# Nanobody swaps against the bacterial HAD-hydrolase YfnB

Target, YfnB: MPAIRLVLLDAGGTLTVGVPPREERLRRACEHFGLAPVPDFATAREGLRAVERFFIAAAQEGQMLDRETVREAVQTMLRAMGVFGKLDDPALLWDFVETQYETETLMDGAVETLTVLRRQGYRLAIASNAPPTYTQRLNALGLTDLVDAIFLSDVVGYAKPDPRFFRFILEQMEVVPDETVHVGNSFWHDVIGAQRAGIVPVFFDWREVLPDCPCPRITALAQLPSLLVTLAP

Starting nanobody, numbered sequentially along the chain: EVQLVESGGGLVQAGGSLGLSCSASGLTIRYKDMGWYRQAPGKQREFVARIDSRGNPSYADTVKGRFTISRDNAKNTVYLQMNSLKPEDTAVYYCSSQSPYFERYWGQGTLVTVSS

Predicted structure:
């Protein structure tokens, strides 16, 4: 493959993380929906690993991550945690987990990794499924000063995993797919999405659920500079 | 079956106002981000407004100050109040629901025409 010139990075779950963490939000969801026993933090973490494995498997089979898939994934998660109770719509519990955060903070190693990559001469861009106003949040976290461009789905008009999202970015940045890497924590949106556009994916498997990943994989952002060297010719 | 049904579109004079609504069925909006998008003939669909599950709105620069998005979780409905309408606001308006991770559902759209 030719030399990598452009590194695309997802924002939520890759460069940023919600506060409180998903484990605590899952505990709160169980309380809110009257499910019992409410898991401790370690049990909630294992539940989140189980749901992530479910989503990866579905994505690898080419399944769109629709509401029925989410319902099945949530039920798998609850069984893994030993949590029981009546829940009319398991997907609603997941909606609670994904949306009921108070703020966002930087992912461990985000600033340091972007700083190293800039020093090494890579062009950097954020590529996120988000509304235009998300730029204000990225700026408040200091991320806008560390990248050369920001591409948000609602501005671009297409969203990951639609390959047109990535094709727009490639055109704007004047690079070809073979010169580009996309890093993200969602197998469906980031890995499958990048592959659809001919871009090399890097799966950010920070929950360490896919040790035999069929594409380049990192478990910490700090590993990214070394990984990119191995992808160069 | 998930359905998002927009209503309230029509013909309006420039400077006028129009209120759109989006009723959801097969889907509970309470913990979801909801949004409005629009597509003018021959153009790509563009973002108009989004309201998160906590009720915090955000807007495209082209509509900020003129449009107001709101939600009524008890009625499972999202609204877009459009004031000071301009001919360039002419488009089919789509309601959308989105999880950050999984599915986006779209309505069938409602046509808004703003005459000069």
């Amino acid at each position: 493959m030719p030399a990598i010139r452009l590194v695309l990075l997802d924002a939520g779950g890759t460069l940023t993380v919600g506060v409180p963490p998903r484990e605590e939000r899952l505990r709160r969801a169980c309380e809110h929906f009257g499910l019992a026993p409410v898991p401790d933090f370690a049990t909630a973490r294992e539940g989140l690993r189980a749901v992530e494995r479910f989503f990866i498997a579905a994505a690898q089979e080419g399944q769109m991550l629709d509401r029925e898939t989410v319902r099945e994934a949530v039920q798998t998660m609850l069984r893994a945690m030993g949590v029981f109770g009546k829940l009319d719509d398991p997907a609603l519990l997941w909606d609670f987990v994904e949306t009921q955060y108070e703020t966002e903070t930087l992912m461990d190693g985000a600033v340091e990794t972007l700083t190293v990559l800039r020093r090494q001469g890579y062009r950097l861009a954020i590529a996120s499924n988000a509304p235009p106003t998300y730029t204000q949040r990225l700026n408040a976290l200091g991320l806008t000063d560390l990248v050369d461009a920001i591409f948000l789905s609602d501005v671009v008009g297409y969203a990951k995993p639609d390959p047109r999202f990535f094709r727009f970015i490639l055109e704007q940045m004047e690079v070809v797919p073979d010169e580009t890497v996309h890093v993200g924590n969602s197998f469906w949106h980031d890995v499958i999405g990048a592959q659809r556009a001919g871009i090399v994916p890097v799966f950010f498997d920070w929950r360490e659920v896919l040790p035999d990943c069929p594409c380049p994989r990192i478990t910490a952002l700090a590993q990214l500079p070394s990984l990119l060297v191995t992808l160069a010719p | 079956e998930v359905q998002l049904v927009e209503s309230g579109g029509g013909l309006v004079q420039a400077g006028g106002s129009l209120g759109l609504s989006c009723s959801a069925s097969g889907l509970t909006i309470r913990y979801k981000d909801m949004g409005w998008y629009r597509q003018a003939p021959g153009k790509q669909r563009e973002f108009v407004a989004r309201i998160d599950s906590r009720g915090n709105p955000s807007y495209a620069d082209t509509v900020k100050g003129r449009f107001t998005i709101s939600r009524d979780n008890a009625k499972n409905t999202v609204y877009l109040q459009m004031n000071s309408l301009k001919p360039e606001d002419t488009a089919v308006y789509y309601c959308s629901s989105q999880s950050p991770y999984f599915e986006r559902y779209w309505g069938q759209g409602t046509l808004v025409t703003v005459s000069s």

All structures and effects on binding described here came from computation, not experiment.

## S58L

The first candidate put leucine in place of CDR2 residue S58, which rested against target T133. The swap was predicted to diminish binding, and the starting sequence remained the working design. The complex could not be modelled reliably, though a larger, nonpolar side chain may have been unwelcome beside the polar threonine.

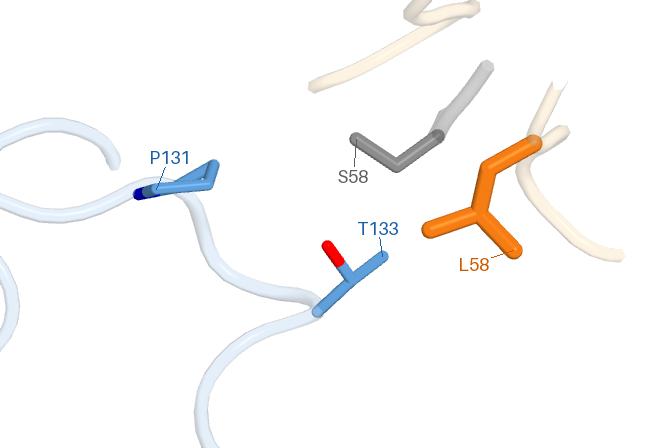
S58L beside target P131 and T133, with the old side chain gray, the new one orange and target residues blue. Throughout, dashed lines are the polar contacts of just the one model drawn; the text counts only contacts that most of the models share.

## Y31P

Proline replaced CDR1 residue Y31, which lay against target F33, L92, D95, F96 and Q100 and hydrogen-bonded to H32 and, through its backbone, T99. Predicted binding diminished, so tyrosine stayed. No dependable pose emerged. Proline lacks an aromatic ring, a hydroxyl and a backbone NH, so it probably could not sustain those interactions.

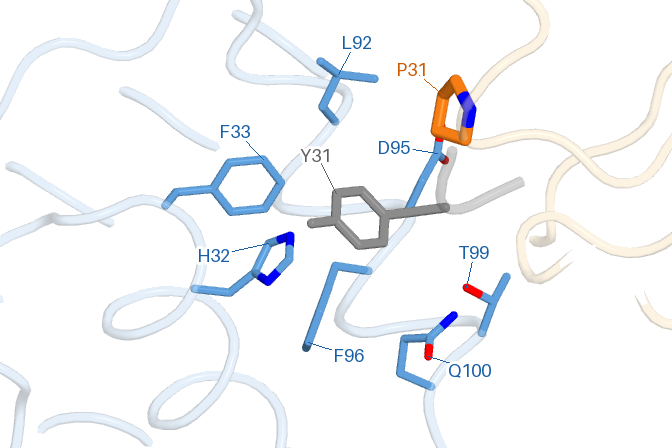
Y31P among target H32, F33, L92, D95, F96, T99 and Q100.

## S99R

CDR3 residue S99, which had no lasting contact with the target, became arginine. This was predicted to diminish binding and was dropped. The nanobody's placement was uncertain, leaving no contacts to explain the result, but there may have been too little room for arginine.

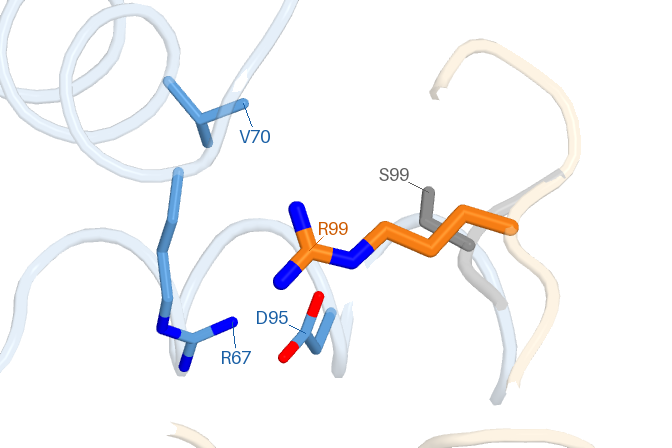
S99R with target R67, V70 and D95.

## D33G + R54G + S58D + Y105W

This candidate altered all three CDRs. Beforehand, D33 had no stable partner, R54 hydrogen-bonded to the backbone of target Y101, S58 met target T133, and Y105 grazed target R67. Together the swaps were predicted to diminish binding, leaving the working design unchanged. No reliable complex was obtained, and no single swap could be blamed.

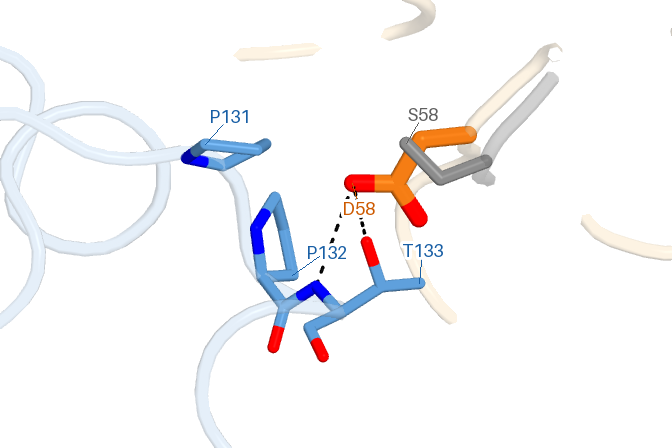
S58D, one of the combined swaps, with target P131, P132 and T133.

## R54K

Lysine replaced R54, the CDR2 residue bonded to the backbone of target Y101. The swap was predicted to boost binding and entered the working design. K54 kept both the positive charge and the hydrogen bond, so the contacts did not explain its advantage.

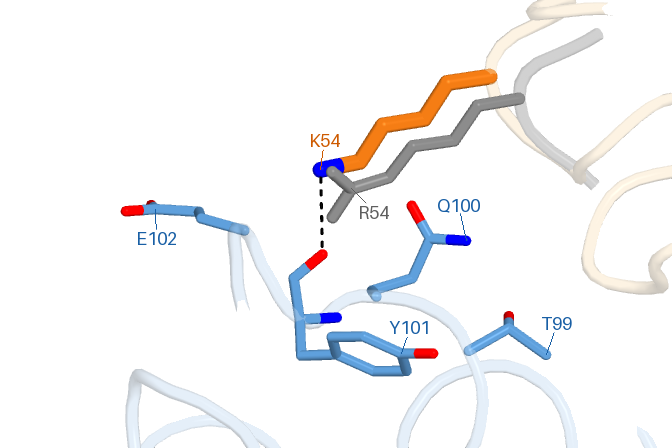
R54K with target T99, Q100, Y101 and E102.

## S58D

S58, next to target T133, now became aspartate in a swap of its own. This boosted predicted binding and was carried forward with K54. D58 still touched T133, while in CDR3, F102 gained contact with target W94 and binder Y101 lost contact with target F55 and W94. Set beside the leucine result, this suggested that position 58 suited a small polar side chain.

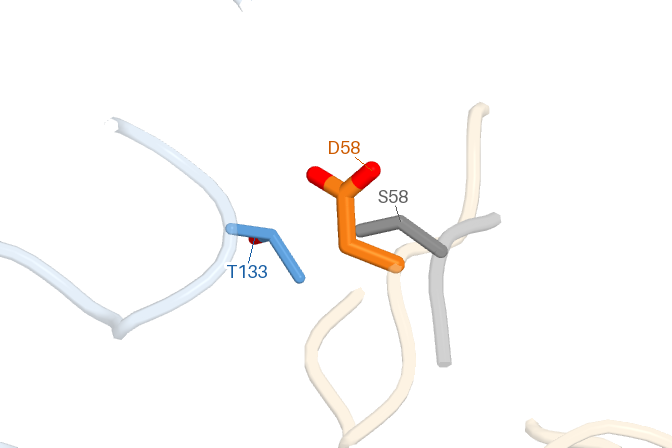
S58D beside target T133.

## E103M

CDR3 residue E103 was exchanged for methionine. The glutamate had touched target M64 and the similarly charged D66, and shared a backbone-to-backbone hydrogen bond with target L65. The candidate was predicted to diminish binding sharply and was set aside. M103 still met M64 and D66, but the L65 bond was gone, a loss that may have outweighed any relief from charge repulsion.

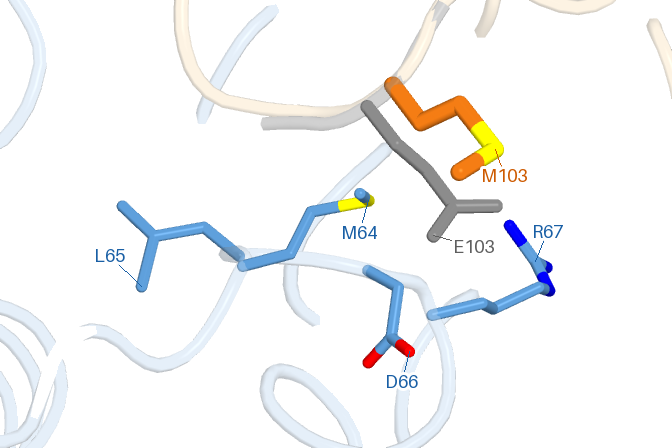
E103M with target M64, L65, D66 and R67.

## K54W

Tryptophan was tried in place of K54, which hydrogen-bonded to the backbone of target Y101. Predicted binding was essentially unchanged, and the working design kept lysine. W54 preserved the bond and also leaned on target Q100, suggesting that a hydrogen-bond donor mattered more here than a positive charge.

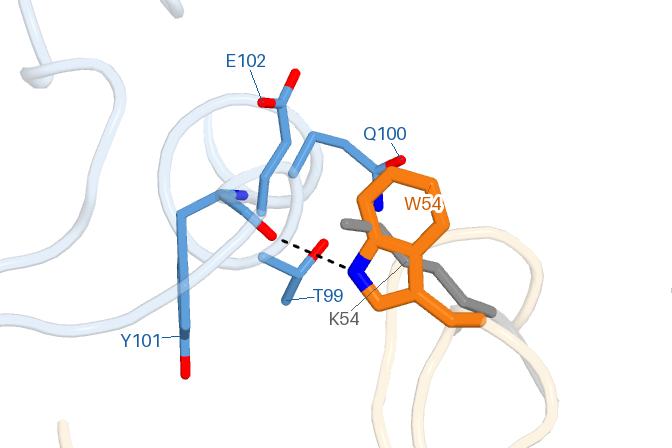
K54W with target T99, Q100, Y101 and E102.

## Y101L

The binder's own Y101, in CDR3, touched and hydrogen-bonded to target R22. Changing it to leucine was predicted to diminish binding, so it was retained. L101 settled against target F55 and W94 instead. Binder F102 lost target W94, and binder E103 and Y105 lost their bonds to the backbones of target L65 and R67. Leucine could not replace the tyrosine hydroxyl and seemed to unsettle the rest of the loop.

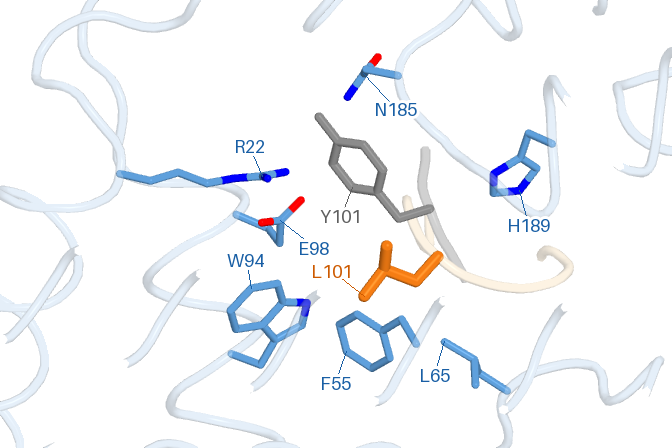
Binder Y101L with target residues including R22, F55, W94 and E98.

## D33S

Serine replaced D33, a CDR1 residue that only brushed target T99. Predicted binding diminished greatly, and aspartate stayed. S33 made no persistent target contact, and the backbone bond between binder E103 and target L65 disappeared. Direct contacts explained little, so D33 may have helped hold the binding loops in shape.

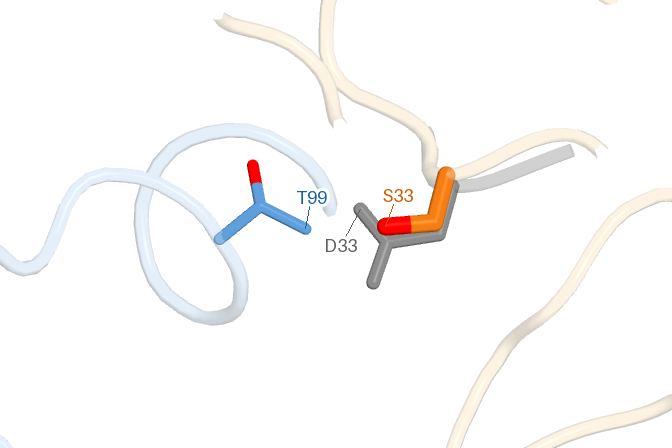
D33S near target T99.

## K54I

This candidate put isoleucine at K54, the partner of the target Y101 backbone. It was predicted to diminish binding substantially and was not adopted. I54 had no stable contact, binder Y31 lost target L92, and binder E103 lost its bond to target L65. Unlike arginine, lysine and tryptophan, isoleucine has no side-chain hydrogen-bond donor, which probably accounted for the difference.

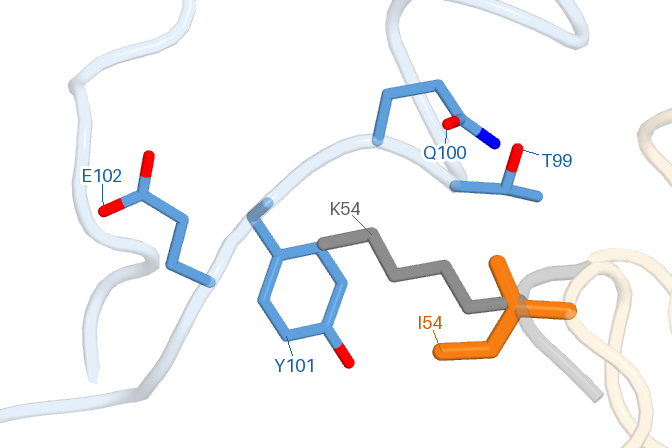
K54I with target T99, Q100, Y101 and E102.

## P100S

CDR3 residue P100, in only marginal contact with target H189, became serine. The swap was predicted to boost binding and joined K54 and D58 in the working design. S100 hydrogen-bonded to target E98 and, through its backbone, to H189. Binder Y101 regained target F55, although Y105 lost its bond to the target R67 backbone. Serine's hydroxyl and freer backbone probably let the loop engage this polar patch.

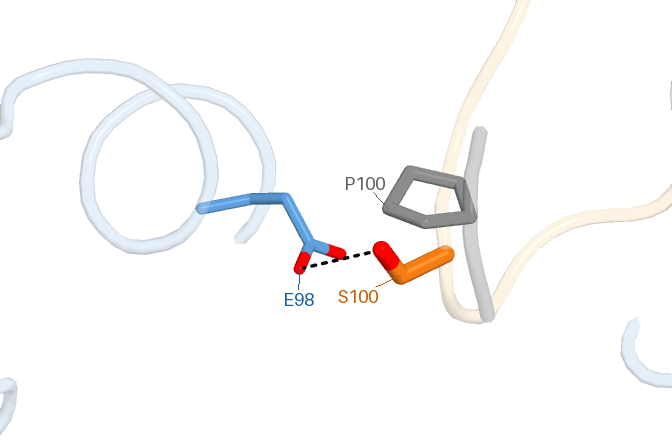
P100S beside target E98.

## K32V + N56I + F102Y + E103M

Four swaps came together. In CDR1, K32 had formed a salt bridge with target D95 while lying near the positive target R67. N56 in CDR2 had no regular partner. In CDR3, F102 had rested on target V70 and W94, while E103 touched target D66 and bonded to the L65 backbone. The combination was predicted to boost binding, and all four were carried forward.

V32 still touched D95, and I56 remained without a steady contact. Y102 lay against target L65, D66 and V70 and hydrogen-bonded to R67 and D95. M103 met target M64 and D66, this time keeping the L65 backbone bond. Binder V2 and Y105 also engaged target R67, and the binder G26 backbone bonded to target R71.

The added hydroxyl and the removal of like charges near R67 and D66 may all have helped, but none could be credited separately. The contrast with E103M alone suggested that methionine's effect depended on its neighbours.

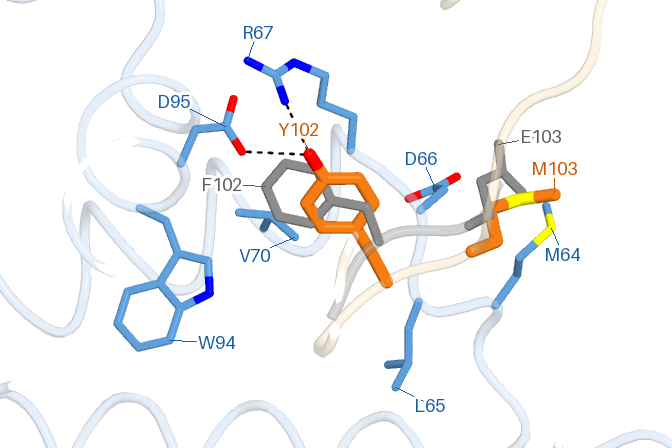
F102Y + E103M with target M64, L65, D66, R67, V70, W94 and D95.

## Y105F

This swap removed the hydroxyl of CDR3 residue Y105, which lay against target R67 and hydrogen-bonded to its backbone. Binding was predicted to diminish steeply, and the working design kept tyrosine. F105 held no lasting contact, and binder V2, G26 and F47 lost their contacts with target R67, R71 and P131, respectively. The hydroxyl appeared to anchor this edge of the interface in the working design.

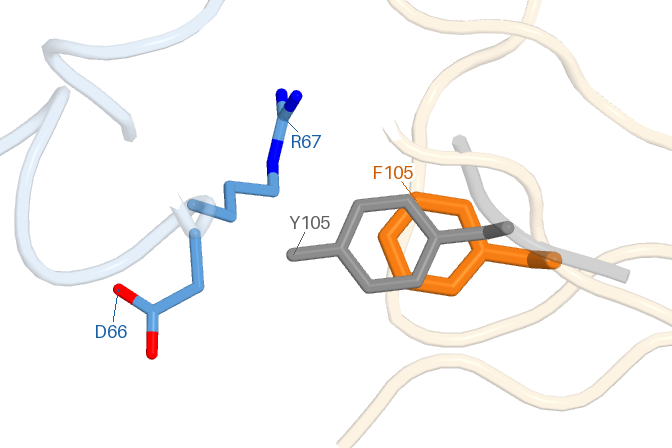
Y105F with target D66 and R67.

## R54K + S58D + P100S + K32V + N56I + F102Y + E103M

The best design carried these seven swaps. Its interface was modelled with confidence, and together they were predicted to boost binding greatly over the start.

Final nanobody: EVQLVESGGGLVQAGGSLGLSCSASGLTIRYVDMGWYRQAPGKQREFVARIDSKGIPDYADTVKGRFTISRDNAKNTVYLQMNSLKPEDTAVYYCSSQSSYYMRYWGQGTLVTVSS

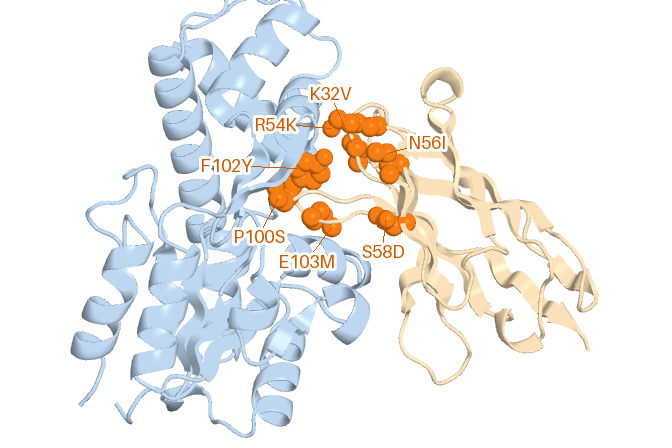
The final complex, with the target pale blue, the binder pale orange and side chains that differ from the start as orange spheres.

The predictions favored a binder built around tyrosines that combined packing with hydrogen bonding: Y31 in the patch around target H32, F33 and F96, Y102 by target R67 and D95, and Y105 on the R67 backbone. They also preferred tyrosine to leucine at binder position 101, and serine to proline at 100, facing target E98. In CDR2 they favored a hydrogen-bond donor such as lysine or tryptophan at 54 and a small polar residue, best aspartate, at 58. Methionine at 103 fared well only alongside other swaps, with the backbone bond to target L65 intact. Binder Y37 and R104 on target D154, and F47 and R50 on target P131, also supported the interface but were never varied.

The predictions argued against proline at 31, arginine at 99, aliphatic side chains at 54 or 58, and removing the hydroxyl at 105. They also favored keeping D33, despite its slight contact with the target.